User: The target is elongation factor 1-beta from a Euryarchaeota archaeon, and the site mixes greasy side chains with acidic ones across strands and loops. How does a nanobody cover the former while accommodating the latter?

Target: MGTVSVIYRVLPQDVETNIETIMEEIKKAVPSDVTLRGMQVKDVAFGLKEVLVAVLMKDEGGKADEVEKKLSTISGVGSVDVLDITLV

Starting nanobody: QVQLQESGGGLVQAGGSLRLSCAASGNISSINAMGWYRQAPGKEREFVAGILRNGFTFYADSVKGRFTISRDNAKNTVYLQMNSLKPEDTAVYYCAVGARTYDNPYEYEEYWGQGTQVTVSS

In silico complex, binder last:
């Protein structure tokens, strides 16, 4: 079985949401069998920011969805999208 | 670049409703977000509501639950439905668009309309 690289886009629910708090909660939410490669904050519009979250995981069915669900439950998160999945 | 035309402002009693419209024209393919700011006399301009190209909406805390932003992509028009208006909502409302340049996705420009007055009487 191979390894996949996944990039998630995490949008806060509004502009007042503390992005650094969301980043700390992301670190806690990533499962122990998933490697957090890094996070990058980007401006989107009107002061709204997003977090791009890069992870490595085993190429196992449903794993990327499991992580997406965990990230979606973080307080202050408005949406989570999978931007990229690449076999590495 | 982008031209913005606001409409729908006016005078309304507290508790009333207004709907603002803003049509965008010109180089509209670069628009990734549309939204509204407002500025009351003697205050700094503040964000009100925004909508991304993908439909994600976001609001200032002061208007959540009372204001709804929407977009008609075919007309390149953004709307702000303002319900349960309060005297504190009195301001000039500015339509705004956020656009990214073709050559640099990290470059972000905002374009602003001329503004439309909303006055809420007690």
């Amino acid at each position: 079985m191979g390894t996949v690289s996944v990039i998630y886009r995490v949008l806060p629910q509004d502009v007042e949401t503390n992005i650094e708090t969301i980043m700390e909660e992301i670190k806690k939410a990533v499962p122990s069998d998933v490697t957090l490669r890094g996070m990058q904050v980007k401006d989107v519009a009107f002061g709204l920011k997003e977090v791009l979250v890069a992870v490595l995981m085993k190429d196992e069915g449903g794993k990327a969805d499991e992580v997406e669900k965990k990230l979606s439950t973080i307080s202050g998160v408005g949406s989570v999208d999978v931007l990229d999945i690449t076999l590495v | 670049q982008v031209q913005l035309q606001e409409s729908g402002g006016g005078l309304v009693q507290a508790g009333g409703s207004l709907r603002l419209s803003c049509a965008a024209s010109g180089n509209i393919s670069s628009i990734n977000a549309m939204g509204w700011y407002r500025q009351a006399p003697g205050k700094e301009r503040e964000f009100v509501a925004g909508i991304l190209r993908n439909g994600f909406t976001f609001y200032a805390d002061s208007v959540k639950g009372r204001f709804t932003i929407s977009r008609d992509n075919a007309k390149n028009t953004v709307y702000l439905q303002m319900n349960s208006l309060k005297p504190e909502d009195t301001a000039v409302y500015y339509c705004a668009v956020g656009a990214r340049t073709y050559d640099n996705p990290y470059e972000y420009e905002e374009y602003w309309g001329q503004g439309t007055q909303v006055t809420v009487s007690s």

Advisor: All structures and binding outcomes here are computed, not measured. Numbering is sequential along each chain, without an antibody scheme.

In the starting model, the binder's Ala33, Tyr37, Phe47, Phe58, Ala96 and Glu110 surround the target's Phe46. In CDR2, Leu52 meets target Val44, and Phe56 lies across target Leu11, Leu48, Gly78 and Ser79. Framework Lys64 forms a salt bridge with target Asp14, while Asp61 sits near the like charges of target Asp14 and Glu16.

User: Should I expect T57I to boost binding?

Advisor: No, expect no real change. Thr57 in CDR2 only grazes target Gln13, and isoleucine finds no lasting partner, although neighbouring Phe56 picks up Gln13. The added hydrophobic surface seems to have nothing to cover. The starting design remains the current lead.

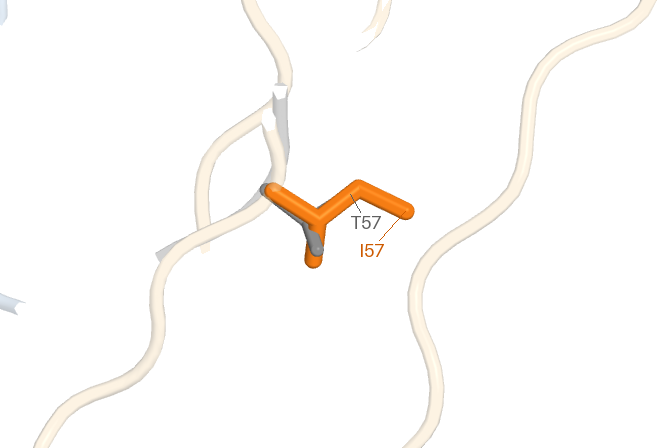
T57I, with no target residue close enough to draw; close-ups show old side chains in gray, new ones in orange and target residues in blue. Dashes in these pictures mark polar contacts in a single prediction; the text goes by what most predictions agree on, which may be fewer bonds.

User: Tighter or looser binding after G35I/G50Y/R100Y?

Advisor: Far looser, by prediction, so the lead stands. Gly35 in CDR1 and Gly50 in CDR2 skim target Phe46, while Arg100 in CDR3 has no regular partner. The variant cannot be placed reliably. Bulk replacing the glycines may crowd Phe46, but this step cannot separate the substitutions.

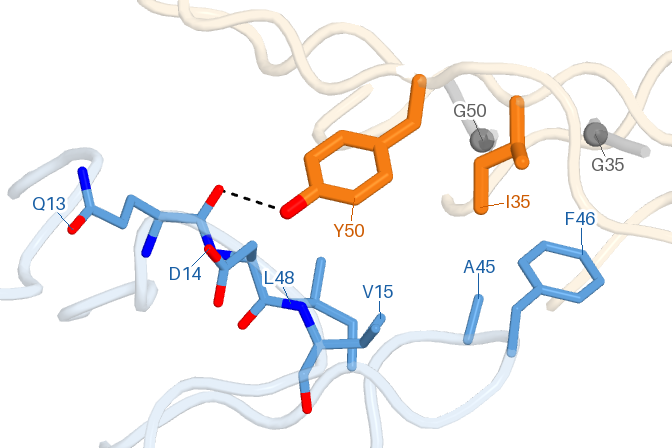
G50Y and G35I, with target Val15, Phe46 and Leu48.

User: Judge the G50R variant: does binding to the target drop?

Advisor: Yes, predicted binding drops steeply, and G50R is discarded. This substitution alone leaves the model without a credible complex. Glycine has no side chain, so it probably leaves room for target Phe46 that a long, charged arginine takes away.

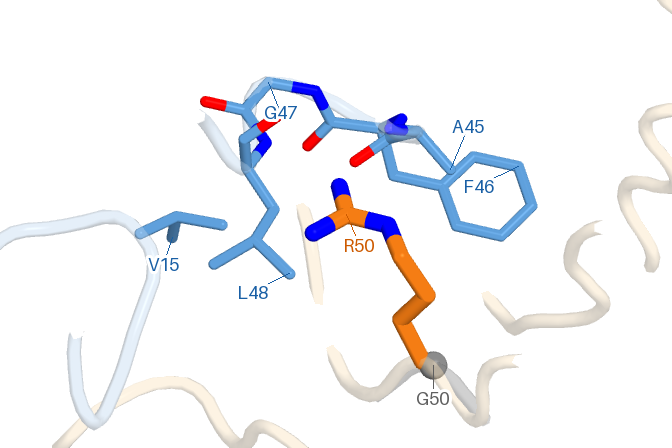
G50R laid onto the lead's pose, near target Val15, Phe46 and Leu48.

User: Should I expect L52A/Y59W to boost binding?

Advisor: No, expect a decline, so neither is kept. In CDR2, Ala52 gives up leucine's contact with target Val44 and only brushes Leu48. Trp59 loses tyrosine's faint contacts with target Asp14 and Glu16.

The binder shifts: Phe56 trades target Ser79 for Pro12 and Gln13, and Tyr106 reaches target Ile7. Asp61 escapes target Asp14, but Lys64's salt bridge breaks. Lost hydrophobic packing and that lost bridge could both contribute.

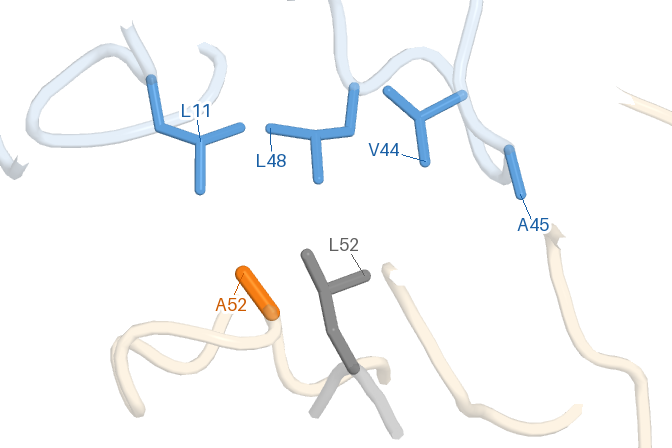
L52A, with target Leu11, Val44, Ala45 and Leu48.

User: Tighter or looser binding after I28T/V97A/Y102P?

Advisor: Tighter, in the model, and this becomes the current lead. Position 28 in CDR1 and position 102 in CDR3 have no steady target contact before or after, and Ala97 in CDR3 skims target Phe46 as valine does. Elsewhere, Leu52 gains target Leu11 and Phe56 gains Gln13. An effect on loop shape is possible, but the contacts do not reveal which substitution helps.

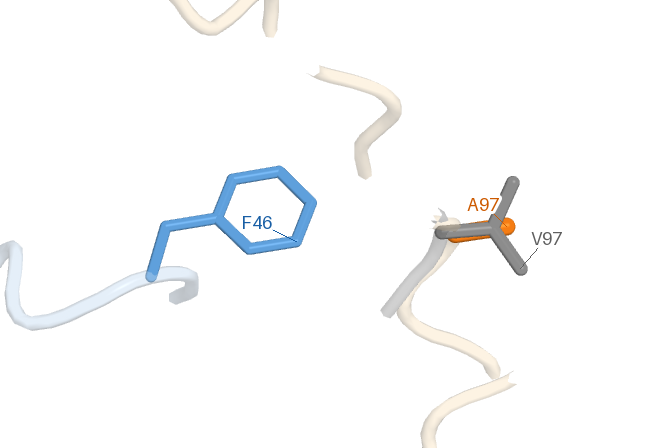
V97A beside target Phe46.

User: Judge the F58S/Y108F variant: does binding to the target drop?

Advisor: Yes, a large drop is predicted, and the pair is set aside. In the lead, Phe58 in CDR2 spans target Val15, Phe46 and Leu48, whereas Tyr108 in CDR3 only grazes target Val44. No dependable binding geometry emerges. Small, polar serine is the likelier cause, since it cannot cover that hydrophobic patch.

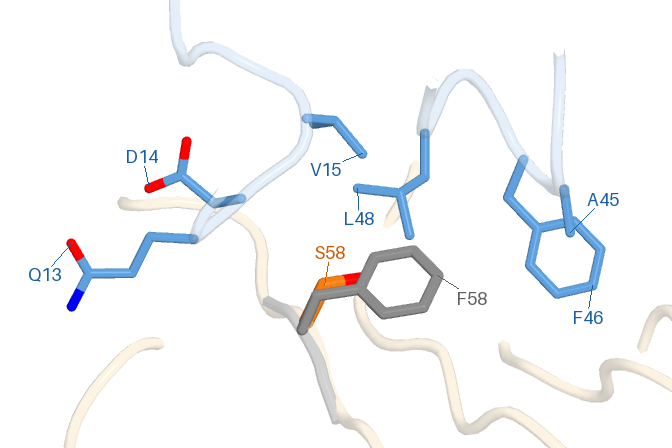
F58S laid onto the lead's pose, facing target Val15, Phe46 and Leu48.

User: Should I expect N32I/A33R/F56Y to boost binding?

Advisor: No, expect a steep decline; the lead is unchanged. In its CDR1, Asn32 has no steady contact and Ala33 rests against target Phe46, while Phe56 covers the patch around target Leu11 and Leu48. The variant's position is uncertain. Arginine may crowd Phe46, or tyrosine's hydroxyl may fit poorly.

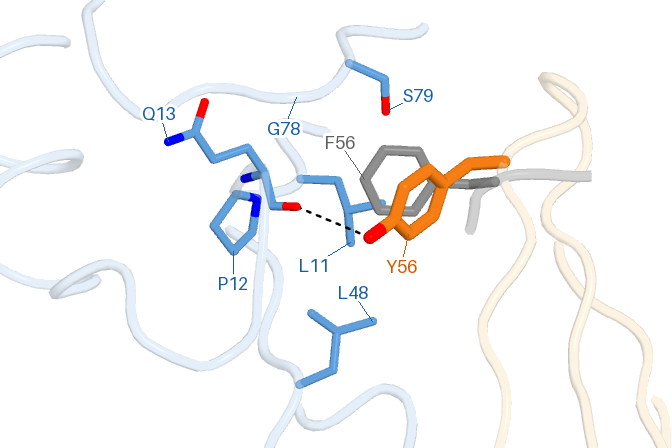
F56Y, with target Leu11, Leu48, Gly78 and Ser79.

User: Tighter or looser binding after L52V/F56L/F58L?

Advisor: Much looser, the prediction says, so none carries forward. These CDR2 residues together cover target Leu11, Val15, Val44, Phe46 and Leu48, and their replacements yield no trustworthy arrangement. All remain hydrophobic but shrink, which suggests that reach and shape matter as well as greasiness.

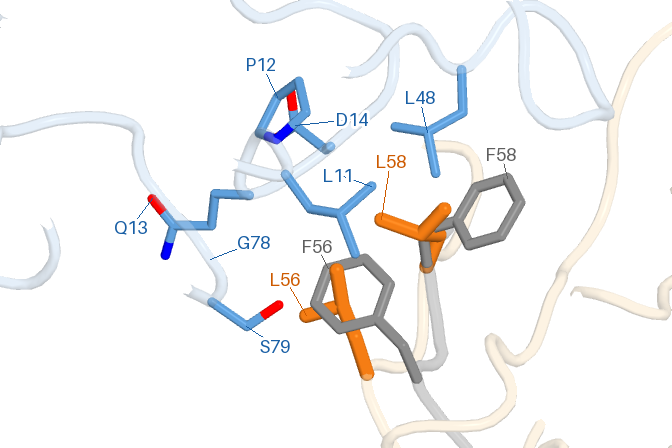
F56L and F58L, with target Leu11, Leu48, Gly78 and Ser79.

User: Judge the N32H/M34F/G50V variant: does binding to the target drop?

Advisor: Yes, modelled binding falls sharply, and the lead stays. Its Asn32 lacks a steady partner, while Met34 in CDR1 and Gly50 lightly touch target Phe46. The variant finds no convincing fit. Even valine may be too large at position 50, though the other substitutions could share the blame.

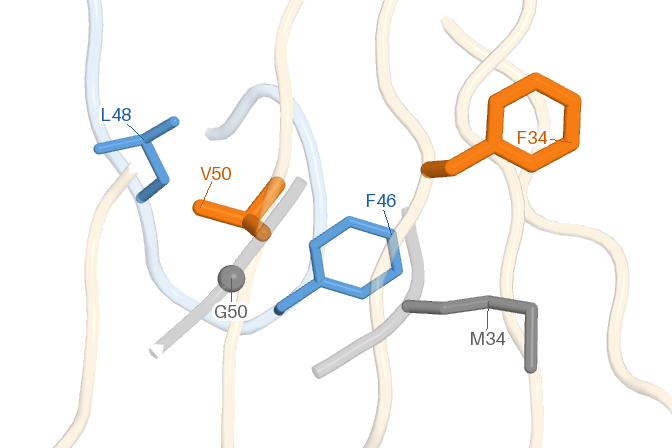
G50V and M34F, near target Phe46 and Leu48.

User: Should I expect A33F/F58M/Y108H to boost binding?

Advisor: No, expect a large decline, so these are dropped. Phe33 adds target Ala45 to alanine's contact with Phe46, and His108 goes beyond tyrosine's light touch to meet target Asp43, Val44 and Ala45. Asn54 gains a hydrogen bond to target Asp81, and Glu110 one to the Phe46 backbone.

However, Met58 keeps only target Leu48, binder Phe47 loses target Val15 and Phe46, and Leu52 loses target Val44. The new contacts apparently cannot repay the disrupted hydrophobic core.

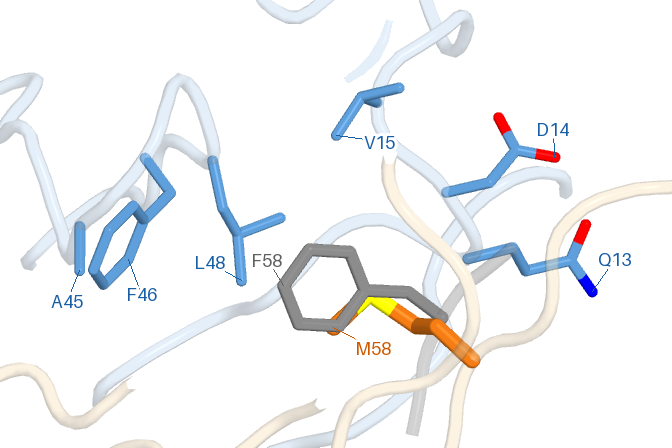
F58M, with target Val15, Phe46 and Leu48.

User: Tighter or looser binding after G98N?

Advisor: Tighter binding is predicted, and G98N joins the current lead. Gly98 in CDR3 hardly reaches target Phe46, whereas asparagine sits against both Ala45 and Phe46. Binder Asn32 recovers the hydrogen bond to the target's Val44 backbone seen in the starting design, though Phe56 lets go of Gln13. A modest, neutral side chain seems to fill spare room here.

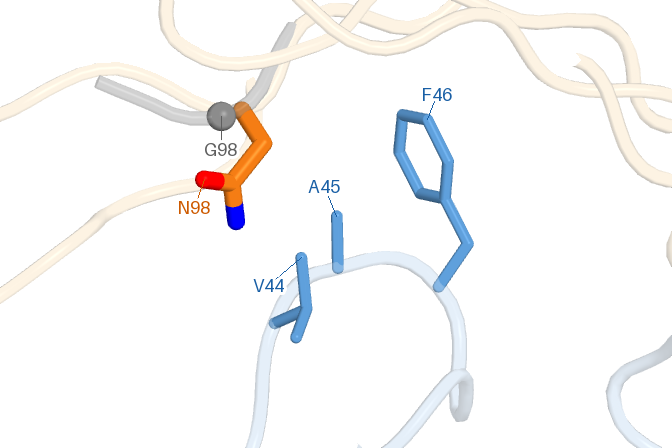
G98N beside target Val44, Ala45 and Phe46.

User: Judge the L52K/F58L/N98H variant: does binding to the target drop?

Advisor: Yes, it drops heavily in the prediction, and the lead holds. There, Leu52 touches target Val44 and Leu48, Phe58 spans Val15, Phe46 and Leu48, and Asn98 meets Ala45 and Phe46. The variant has no reliable placement. Lysine brings charge to a greasy patch and leucine removes a ring, so histidine cannot be judged separately.

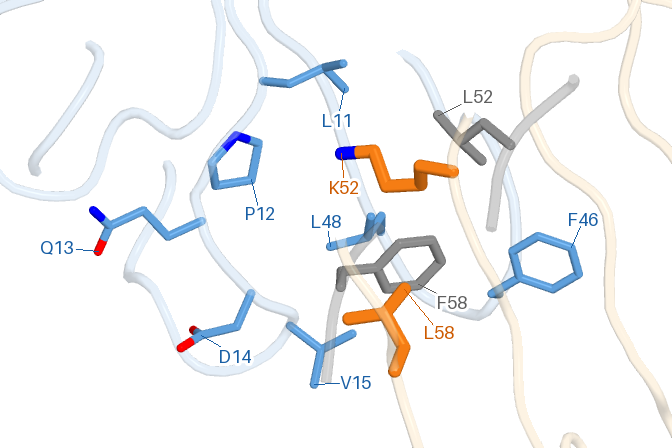
F58L and L52K, with target Leu11, Val15, Phe46 and Leu48.

User: Should I expect F56T/F58W to boost binding?

Advisor: No, a severe decline is likely, and neither is retained. Both phenylalanines lean on target Leu48, and without them the model cannot settle on a complex. Threonine is probably too short to span target Leu11 to Ser79, and tryptophan may be too wide beside Phe46.

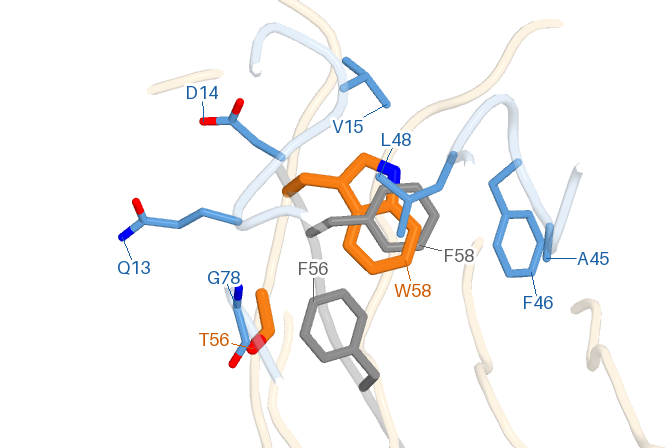
F58W and F56T, with target Val15, Phe46, Leu48 and Gly78.

User: Tighter or looser binding after G50L/L52S/F56Y?

Advisor: Far looser, as modelled, leaving the lead in place. How this variant sits is unresolved. Leu50 may fill the space beside target Phe46, Ser52 lacks leucine's reach toward target Val44 and Leu48, and Tyr56 adds a hydroxyl to the ring covering target Leu11. Any of these could hurt.

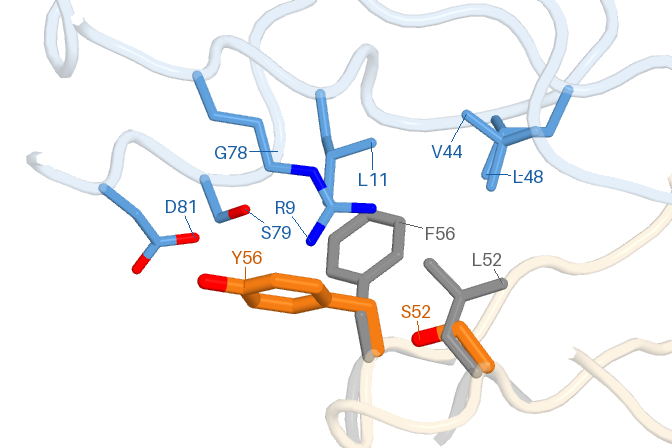
F56Y and L52S laid onto the lead's pose, near target Leu11, Val44, Leu48 and Ser79.

User: Judge the A33R/N98D variant: does binding to the target drop?

Advisor: Yes, expect a large drop; the pair is rejected. Ala33 and Asn98 both touch target Phe46, and their charged replacements give no believable complex. Burying charge around that ring is probably costly, even though aspartate is about asparagine's size.

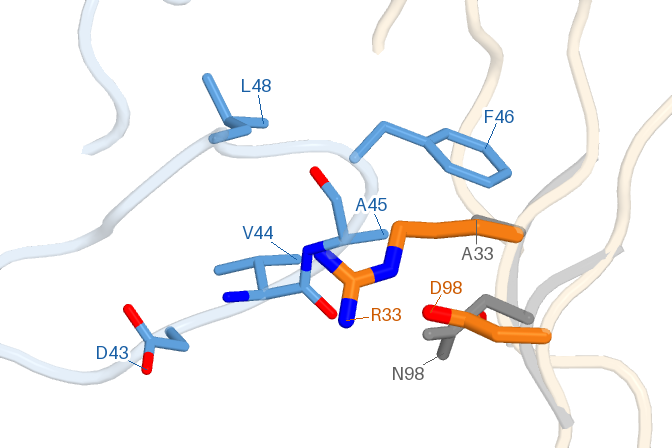
A33R and N98D laid onto the lead's pose, near target Asp43, Ala45 and Phe46.

User: Should I expect M34I/E110N to boost binding?

Advisor: Yes, a boost is likely, and both enter the current lead. Ile34 grazes target Phe46 as methionine does, and Asn110 in CDR3 keeps glutamate's contact with that ring, so the contacts do not explain the gain. Removing a negative charge beside Phe46 may help, but so may isoleucine's fit within the binder.

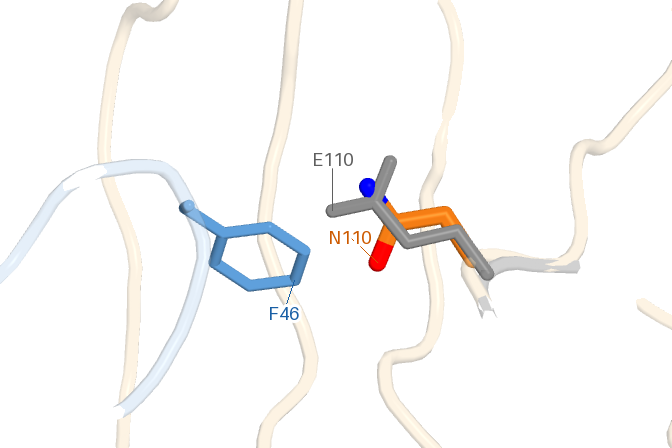
E110N beside target Phe46.

User: Tighter or looser binding after F56R?

Advisor: Much looser, by prediction, so Phe56 stays. Its ring covers target Leu11, Leu48, Gly78 and Ser79, and arginine alone is enough to leave the binder without a secure placement. A flexible, charged side chain seems a poor match for this largely nonpolar surface.

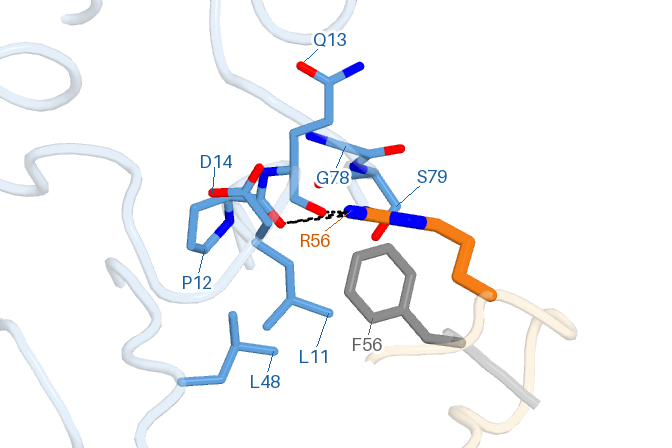
F56R, with target Leu11, Leu48, Gly78 and Ser79.

User: Which design comes out best overall?

Advisor: The one carrying I28T/M34I/V97A/G98N/Y102P/E110N. It is predicted to bind far better than the starting design, with a confidently modelled interface.

Final nanobody: QVQLQESGGGLVQAGGSLRLSCAASGNTSSINAIGWYRQAPGKEREFVAGILRNGFTFYADSVKGRFTISRDNAKNTVYLQMNSLKPEDTAVYYCAANARTPDNPYEYENYWGQGTQVTVSS

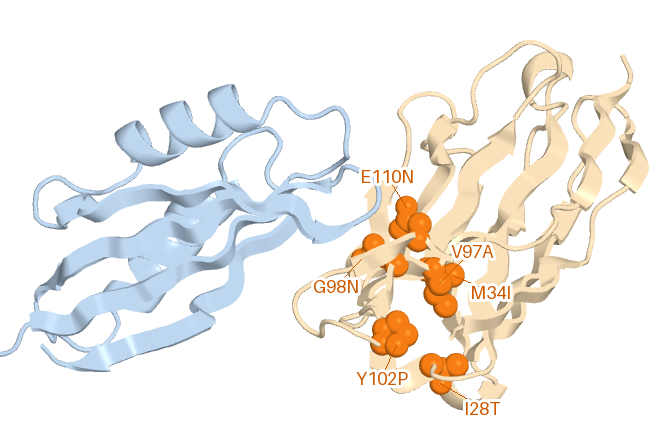
The whole final complex, with the target pale blue, the binder pale orange and side chains that differ from the start as orange spheres.

User: What does this target want from a binder?

Advisor: The predictions favor a snug, uncharged pocket for target Phe46. The binder's Tyr37, Phe47 and Phe58 supply aromatic walls, Ala33 and Ala96 supply small ones, and Gly50 appears to leave necessary room. Neutral asparagines suit positions 98 and 110, though only G98N is tested alone.

They also favor Leu52, Phe56 and Phe58 over the hydrophobic patch around target Leu48. Every variant replacing one of these fares worse, although only F56R isolates a position. At the rim, the final model has hydrogen bonds from Asn32 to the target's Val44 backbone and from Tyr59's backbone to target Asp14, plus Lys64's salt bridge to Asp14. Asp61's proximity to the target's acids remains untested by substitution.

The predictions argue against bulk at position 50, new charge around target Phe46 or Leu48, shrinking the hydrophobic CDR2 side chains, and gaining peripheral contacts at the core's expense.